Side-chain edits in a nanobody against a gamma-butyrobetaine hydroxylase-like domain

A single tryptophan on a helix stood out in a site otherwise built from strands and loops. The target was a gamma-butyrobetaine hydroxylase-like N-terminal domain-containing protein from Pseudomonadota, and the binder was a 114-residue nanobody. All structures and binding effects were computed, and confirming them would take experiments.

Target sequence: MSLTTPLPARLTVHRQTRVLEIVFEDGASFRIPFELMRVYSPSAEVRGHGPGQETLQTGKREVLIDALEPVGNYAVQPTFSDGHDTGIFTWEYLYFLGAEQDRLWSEYLSRLAKAGANRETPVPQQGAGGTGGCGHGARHDH

Starting nanobody: QVQLVESGGGLVQVGGSLRLSCVVSGSFESIIGIGWYRQAPGKRREMVADIFYPKLEIYAGSVKGRFTISRDNAKKTSYLQMNNVKPEDTGVYYCRLPGRGRYWGQGTQVTVSS

Structure prediction before any mutation:
């Protein structure tokens, strides 16, 4: 557990604007898009097997959070409207997403552009259909 | 076994206030939180608020600033204070133990009239 991460005081799930608002005890306040959380989910589905093995998430522009379940006293586990529920978001990770969101967003958009993908059209994940590998671009198979 | 009993529902005029209660009873080891969900006819059940030990409050954006969740640990009771209610707040309100999935109350009807 990080000794430097403040505890959260309040979370608000804004479905109309698709953001999670989080206020930490240190006074930090972030509005983190559901899409950013979804495409950077700390699940194995998204992170892959190690550095450079991340699975590009596409078609997540309109994703919602349908449920937000506490995990111990250190995290929450969202259920996203696309069925993804395997990411456990620690307070440290949420603080990181909040603080770094502009940089992370730019990196994500760059990855989409390089892959010829976009935020509106879902494409099967590169490893999800069986024969994928590290490709240089998104695939539109399946 | 665990039981959750909601009370305090009823008819309330737009702009009015209502306080819901959820009492937890039965044999269980500890309660780390109590959540409130609601369901209008023909709509999916949606989260309204949750209070998680020790003091973390979680709200749906549609109720932030109007609803306040609280608890009394000695009475094993959660309260949902509903202020400035709107027609869209109409529905059956259920309490739930977070992280347990299968412990729901019977629900209490809230109807907002103009």
């Amino acid at each position: 557990m990080s000794l430097t991460t403040p505890l959260p005081a309040r979370l608000t799930v804004h479905r109309q604007t698709r953001v999670l608002e989080i206020v930490f005890e240190d006074g930090a306040s972030f509005r983190i898009p559901f899409e950013l959380m979804r495409v950077y989910s700390p699940s194995a589905e998204v992170r892959g097997h190690g550095p450079g093995q991340e699975t590009l998430q596409t078609g997540k522009r309109e994703v919602l959070i349908d449920a937000l379940e506490p995990v111990g006293n250190y995290a929450v586990q969202p259920t996203f409207s696309d069925g993804h529920d395997t990411g456990i978001f620690t307070w440290e990770y949420l603080y990181f997403l909040g603080a770094e969101q502009d940089r992370l967003w730019s990196e994500y958009l760059s990855r989409l552009a390089k892959a010829g993908a976009n935020r509106e059209t879902p494409v099967p994940q590169q490893g999800a259909g069986g024969t994928g590998g590290c490709g240089h671009g998104a695939r539109h198979d399946h | 076994q665990v039981q959750l009993v909601e009370s305090g529902g009823g008819l309330v005029q737009v702009g009015g206030s209502l306080r819901l209660s959820c009492v937890v009873s039965g044999s269980f080891e500890s309660i780390i939180g109590i959540g409130w969900y609601r369901q209008a006819p023909g709509k999916r059940r949606e989260m309204v608020a949750d209070i998680f030990y020790p003091k973390l409050e979680i709200y749906a954006g549609s109720v932030k600033g109007r609803f306040t969740i609280s608890r009394d640990n000695a009475k094993k009771t959660s309260y949902l204070q509903m202020n400035n209610v709107k027609p869209e707040d109409t529905g059956v309100y259920y309490c739930r133990l977070p992280g347990r999935g299968r412990y729901w109350g019977q629900g209490t009807q809230v109807t907002v009239s103009s």

Numbering ran sequentially along each chain and followed no antibody scheme. Initially, binder E57, Y59 and G61 formed backbone hydrogen bonds along the target strand carrying A9, L11 and V13, while CDR3 met target E69 and P70. Each candidate was compared with the parent sequence, the best design up to that point, and its edits were carried forward only if it did better.

The edit F28->V replaced a CDR1 phenylalanine that had no lasting contact with the target. The modelled interface improved, and V28 entered the parent sequence. Valine made no lasting contact either, so the contacts did not explain the gain.

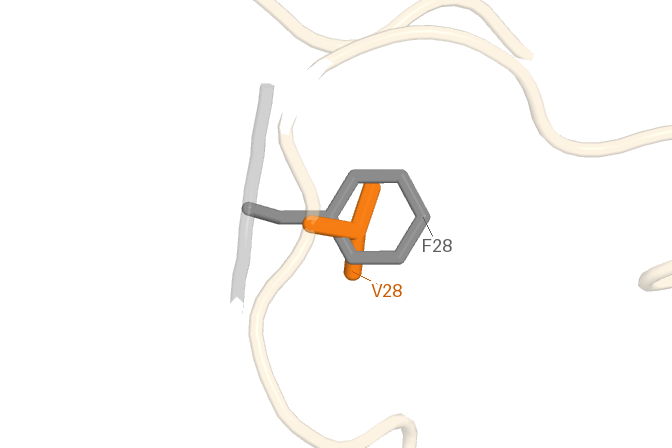
F28->V, with the old side chain gray and the new one orange; target residues, blue in close-ups, were too distant to draw. Only one of the repeated predictions is pictured each time, with dashes for its possible hydrogen bonds; the text goes by what most predictions agree on, which may be fewer bonds.

In CDR3, P98->L changed a proline resting against target P70. The modelled interface deteriorated sharply. Leucine still met P70, and binder F52 gained contact with target W91, so the cost may have come from losing proline's restraint on the loop.

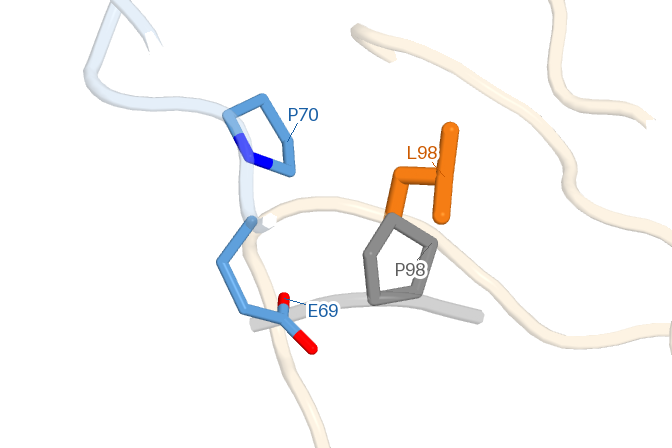
P98->L beside target E69 and P70.

The CDR2 edit I58->Y replaced an isoleucine lying against target L11 and L68. A large deterioration of the modelled interface followed. The nanobody could no longer be placed reliably, possibly because the ring was too bulky for this hydrophobic patch.

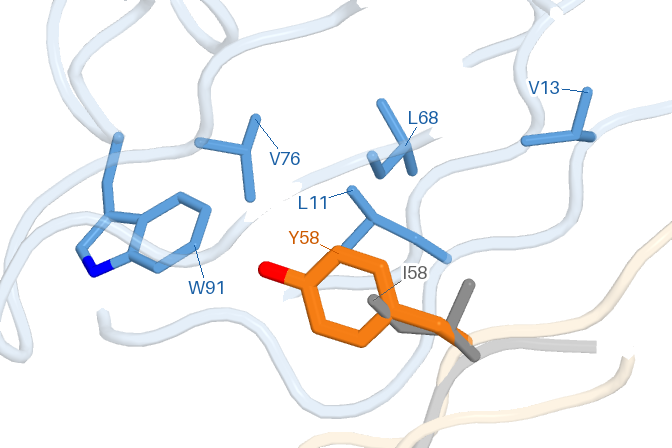
I58->Y with target L11, V13, L68, V76 and W91.

The next candidate carried P54->E/L56->M/G99->K. In CDR2, P54 grazed target L7, and L56 covered target P8, A9, R10, L11 and W91; in CDR3, G99 grazed target E69. The modelled interface deteriorated. K99 hydrogen-bonded to target E69 and Q77, and binder Y53 to the backbone of target G72 and N73, but E54 held no contact and M56 lost A9 and R10. The thinner packing may have outweighed the new bonds, although no edit was isolated.

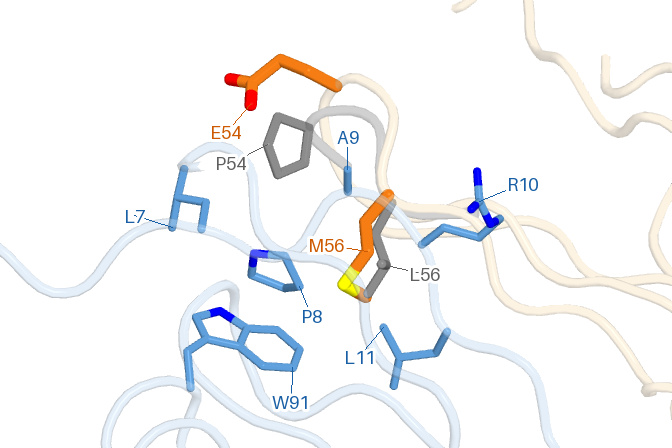
P54->E/L56->M with target L7 through L11 and W91.

R96->E reversed the charge of a CDR3 arginine that formed a salt bridge with target E69. This made the modelled interface deteriorate. The new glutamate found no stable partner and was probably repelled by E69.

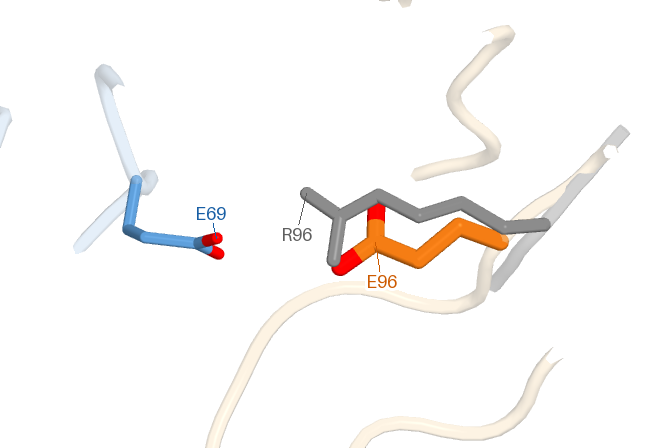
R96->E near target E69.

G33->S added a small side chain at a CDR1 position without persistent target contact. The modelled interface improved, and the edit was kept. Serine brushed target P70, while binder I32 reached target G72, binder F52 reached target V76, and binder R102 formed a salt bridge with target E69. Replacing flexible glycine may have settled the neighbouring loops.

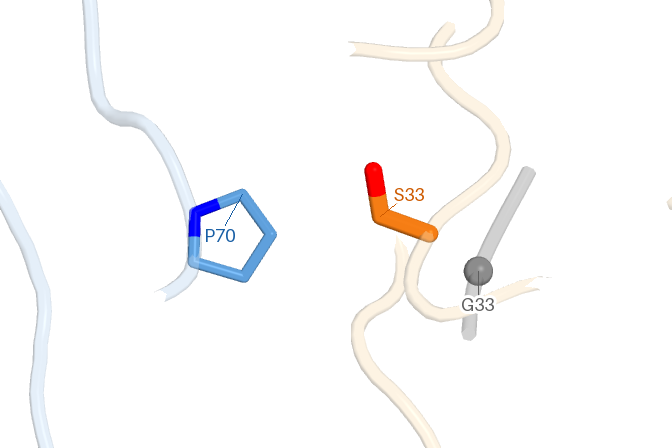
G33->S next to target P70.

E57->Q/Y59->H/G99->R altered two CDR2 residues and one in CDR3. E57 paired with the target backbone at A9 and L11, Y59 did so at L11 and V13 while leaning on R10, and G99 skimmed target E69. The modelled interface was essentially unchanged. The A9 bond and R10 packing disappeared, but the R99 backbone bonded to E69 and, among other gains, binder R44 formed a salt bridge with target D66. Gains and losses may have cancelled.

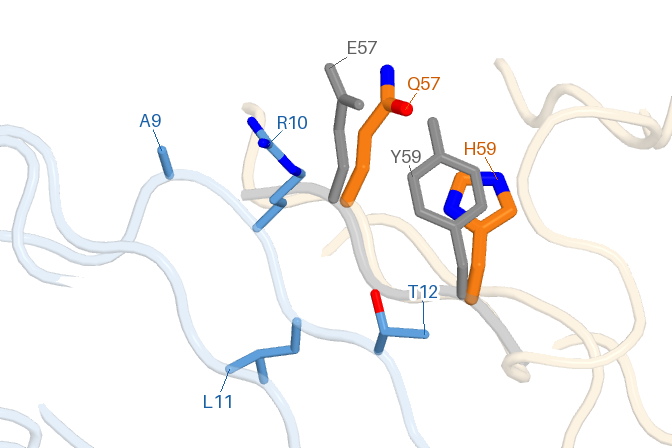
E57->Q/Y59->H along target A9, R10, L11 and T12.

In D50->Y/K55->R/R102->I, the CDR2 residues had only light contacts, D50 with target L68 and K55 with target A9 and E25, whereas R102 in CDR3 paired with target E69. The modelled interface deteriorated greatly. Y50 hydrogen-bonded to E69 and lay against target P70, and R55 grazed A9, but I102 held no contact and binder I32 lost target P70 and G72. The missing salt bridge or crowding by tyrosine could have contributed; their effects were not separated.

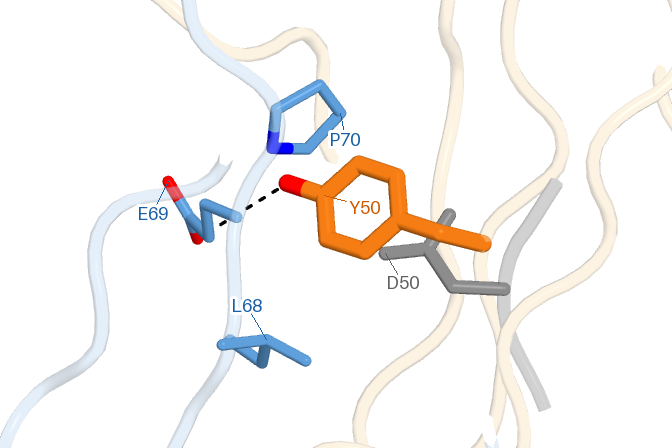
D50->Y with target L68, E69 and P70.

F52->Y/L56->A/R96->H changed the CDR2 phenylalanine lying on target E69, P70 and V76, the leucine spanning target P8 through L11 and W91, and an arginine paired with E69. The result was a much poorer modelled interface. Y52 hydrogen-bonded to the target backbone from V71 to A75, but A56 reached only P8 and A9, and H96 offered E69 just a hydrogen bond. The polar gains apparently could not replace hydrophobic burial and charge pairing.

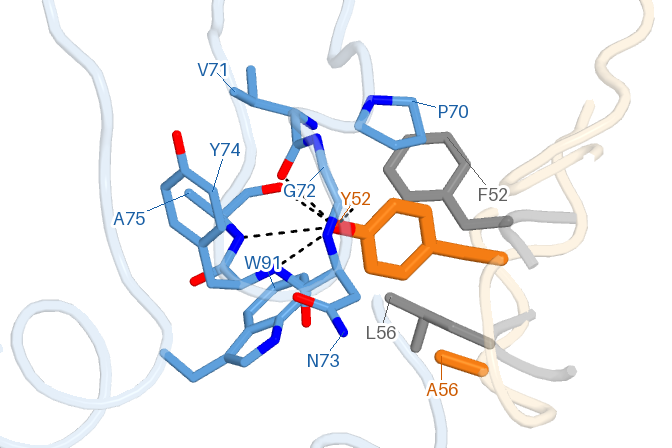
F52->Y/L56->A with target P70 through A75 and W91.

R100->G removed a CDR3 side chain that had no regular partner on the target. The modelled interface held level. Glycine also stayed clear, suggesting that this position contributed little.

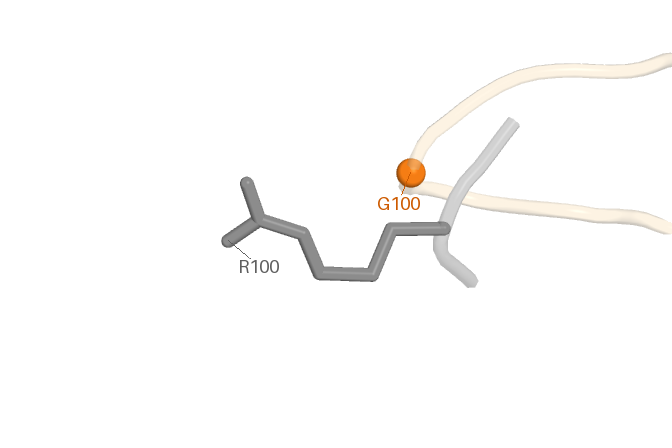
R100->G, with no target residue near enough to draw.

I58->W put the largest aromatic side chain where isoleucine touched target L11. The modelled interface deteriorated severely. As with tyrosine, no dependable binding arrangement emerged, consistent with limited room.

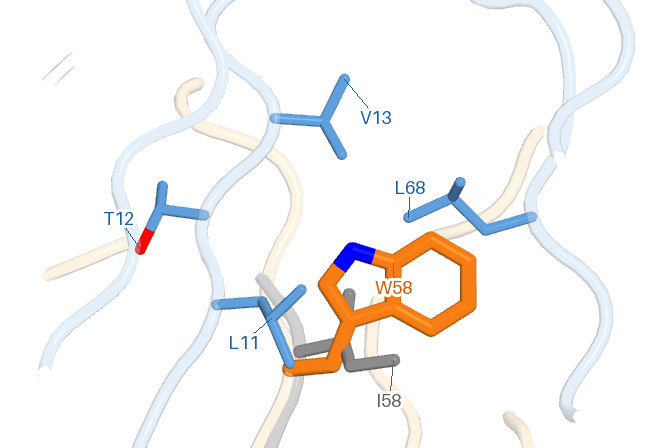
I58->W with target L11, T12, V13 and L68.

I58->E exchanged the same isoleucine on target L11 for an acid. Again the modelled interface deteriorated greatly, and the nanobody's placement was uncertain. Burying a charge among leucines is costly, so the three replacements together suggested a need for both modest size and hydrophobicity.

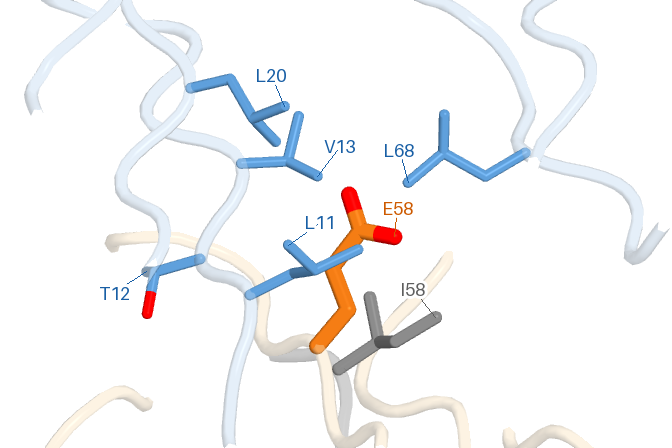
I58->E laid onto the earlier design's pose, with target L11, T12, V13, L20 and L68.

On its own, F52->Y added a hydroxyl to the ring contacting target E69, P70 and V76. The modelled interface deteriorated. Tyrosine kept only P70, without the backbone bonds seen in the triple edit, and binder I32 lost target G72. Accommodating the hydroxyl probably shifted the ring.

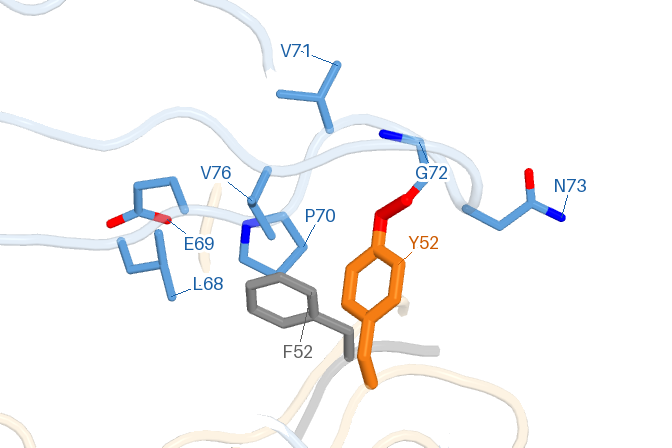
F52->Y with target L68 through N73 and V76.

L56->F enlarged the leucine seated on target P8 through L11 and W91. The modelled interface deteriorated by a wide margin. Phenylalanine touched the same residues, so the contacts alone gave no explanation, although the rigid ring may have fitted poorly among its binder neighbours.

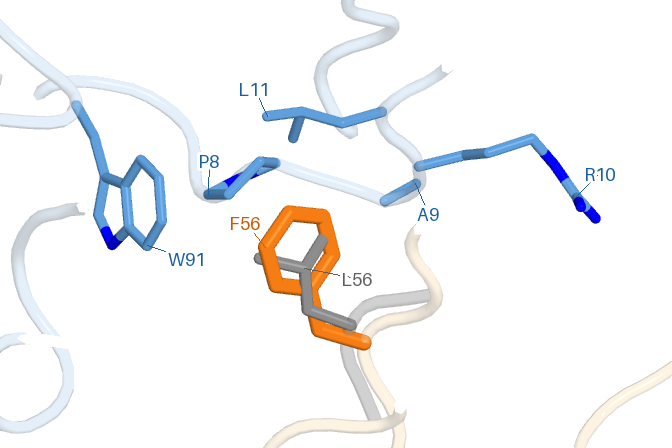
L56->F against target P8, A9, R10, L11 and W91.

I32->F/F52->G/K55->R spanned CDR1 and CDR2. On the target, I32 had touched P70 and G72, F52 had covered E69, P70 and V76, and K55 had skimmed A9 and E25. The modelled interface improved, and all three edits joined the parent sequence. F32 lay on G72 and N73, while G52 grazed P70 and R55 grazed A9. Binder S33, Y37 and M47 engaged target P70, E69 and A67, respectively, although binder P98 left P70 and binder R102 lost its salt bridge. Removing one ring may have made room for the other and let the framework approach, but no single edit could be credited.

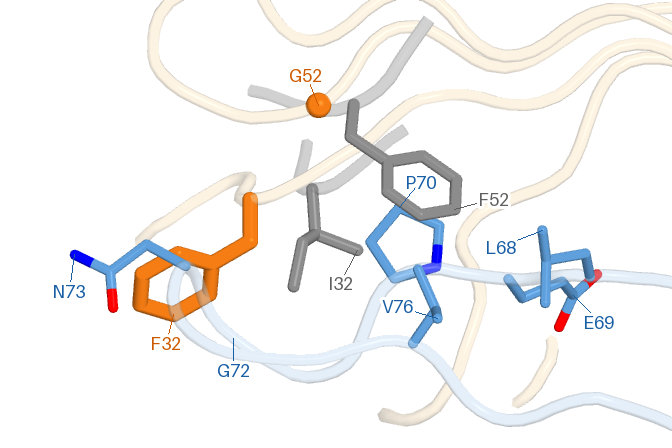
I32->F/F52->G with target L68, E69, P70, G72, N73 and V76.

R55->S shortened the CDR2 arginine that just reached target A9. Little changed in the modelled interface. Serine kept that faint contact and binder Y37 met target A67, so a positive charge here seemed dispensable.

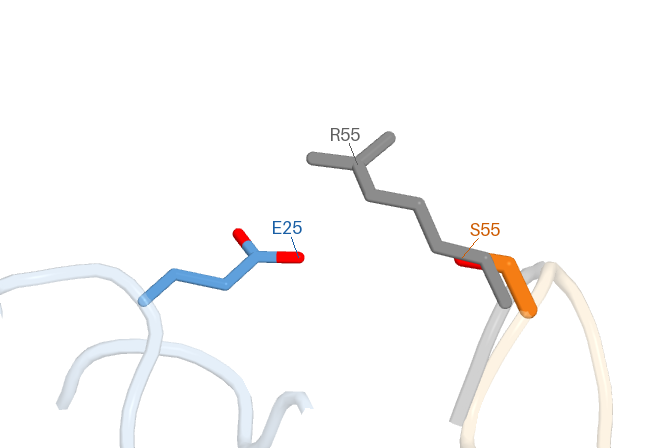
R55->S with target E25.

L56->F was then made in the new parent sequence, where leucine still covered target P8 through L11 and W91. This time the modelled interface was about as good as before, and leucine was retained. The ring gave up target R10 and reached target P70. Space vacated by binder F52 plausibly accommodated it.

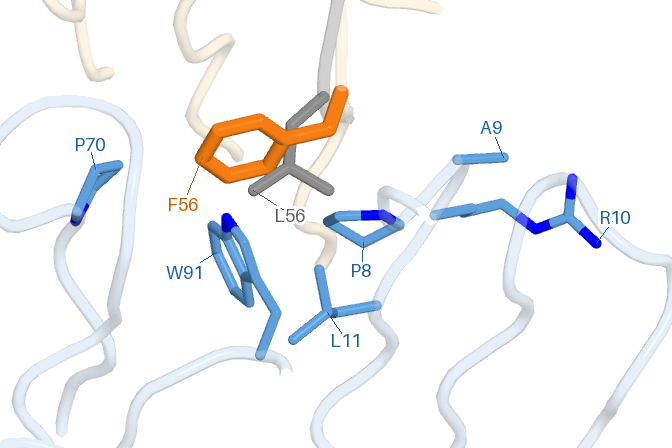
L56->F with target P8 through L11, P70 and W91.

F32->Y added a hydroxyl to the CDR1 ring on target G72 and N73. The modelled interface neither improved nor deteriorated appreciably. Tyrosine kept both contacts, suggesting that the ring face was what mattered.

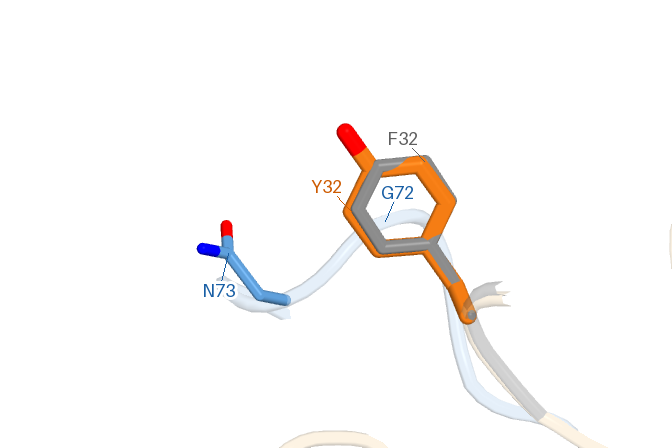
F32->Y beside target G72 and N73.

The best design overall carried F28->V/I32->F/G33->S/F52->G/K55->R. Its modelled interface was far better than the starting one and was predicted with confidence.

Final nanobody: QVQLVESGGGLVQVGGSLRLSCVVSGSVESIFSIGWYRQAPGKRREMVADIGYPRLEIYAGSVKGRFTISRDNAKKTSYLQMNNVKPEDTGVYYCRLPGRGRYWGQGTQVTVSS

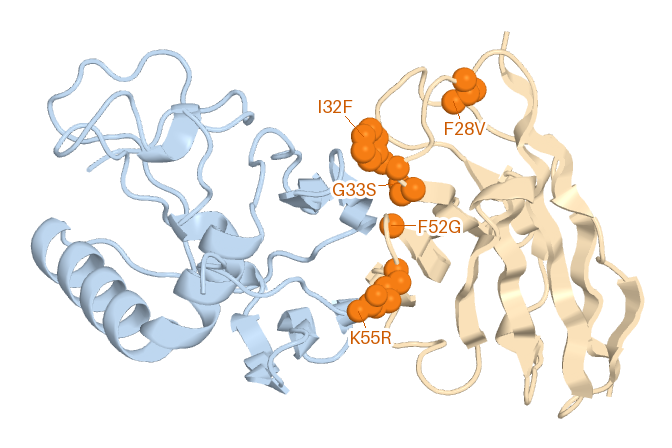
The final complex, with the target pale blue, the binder pale orange and the side chains that differ from the start as orange spheres.

The predictions favored a binder whose residues 57, 59 and 61 paired with the target backbone from A9 to V13, supported by compact hydrophobic side chains: isoleucine at 58 against target L11, and leucine at 56 reaching target W91. They also favored arginine at binder position 96 opposite target E69, and proline at 98. Around target P70 through N73, the preferred binder combination was an aromatic ring at 32, serine at 33 and glycine at 52. Valine at binder position 28 helped for unclear reasons, while 55 and 100 tolerated change. The predictions argued against large rings or an acid at 58, an acid at 96, leucine at 98, tyrosine at 52, and phenylalanine at 56 while F52 remained. Extra hydrogen bonds did not rescue candidates that gave up much of the packing at binder position 56.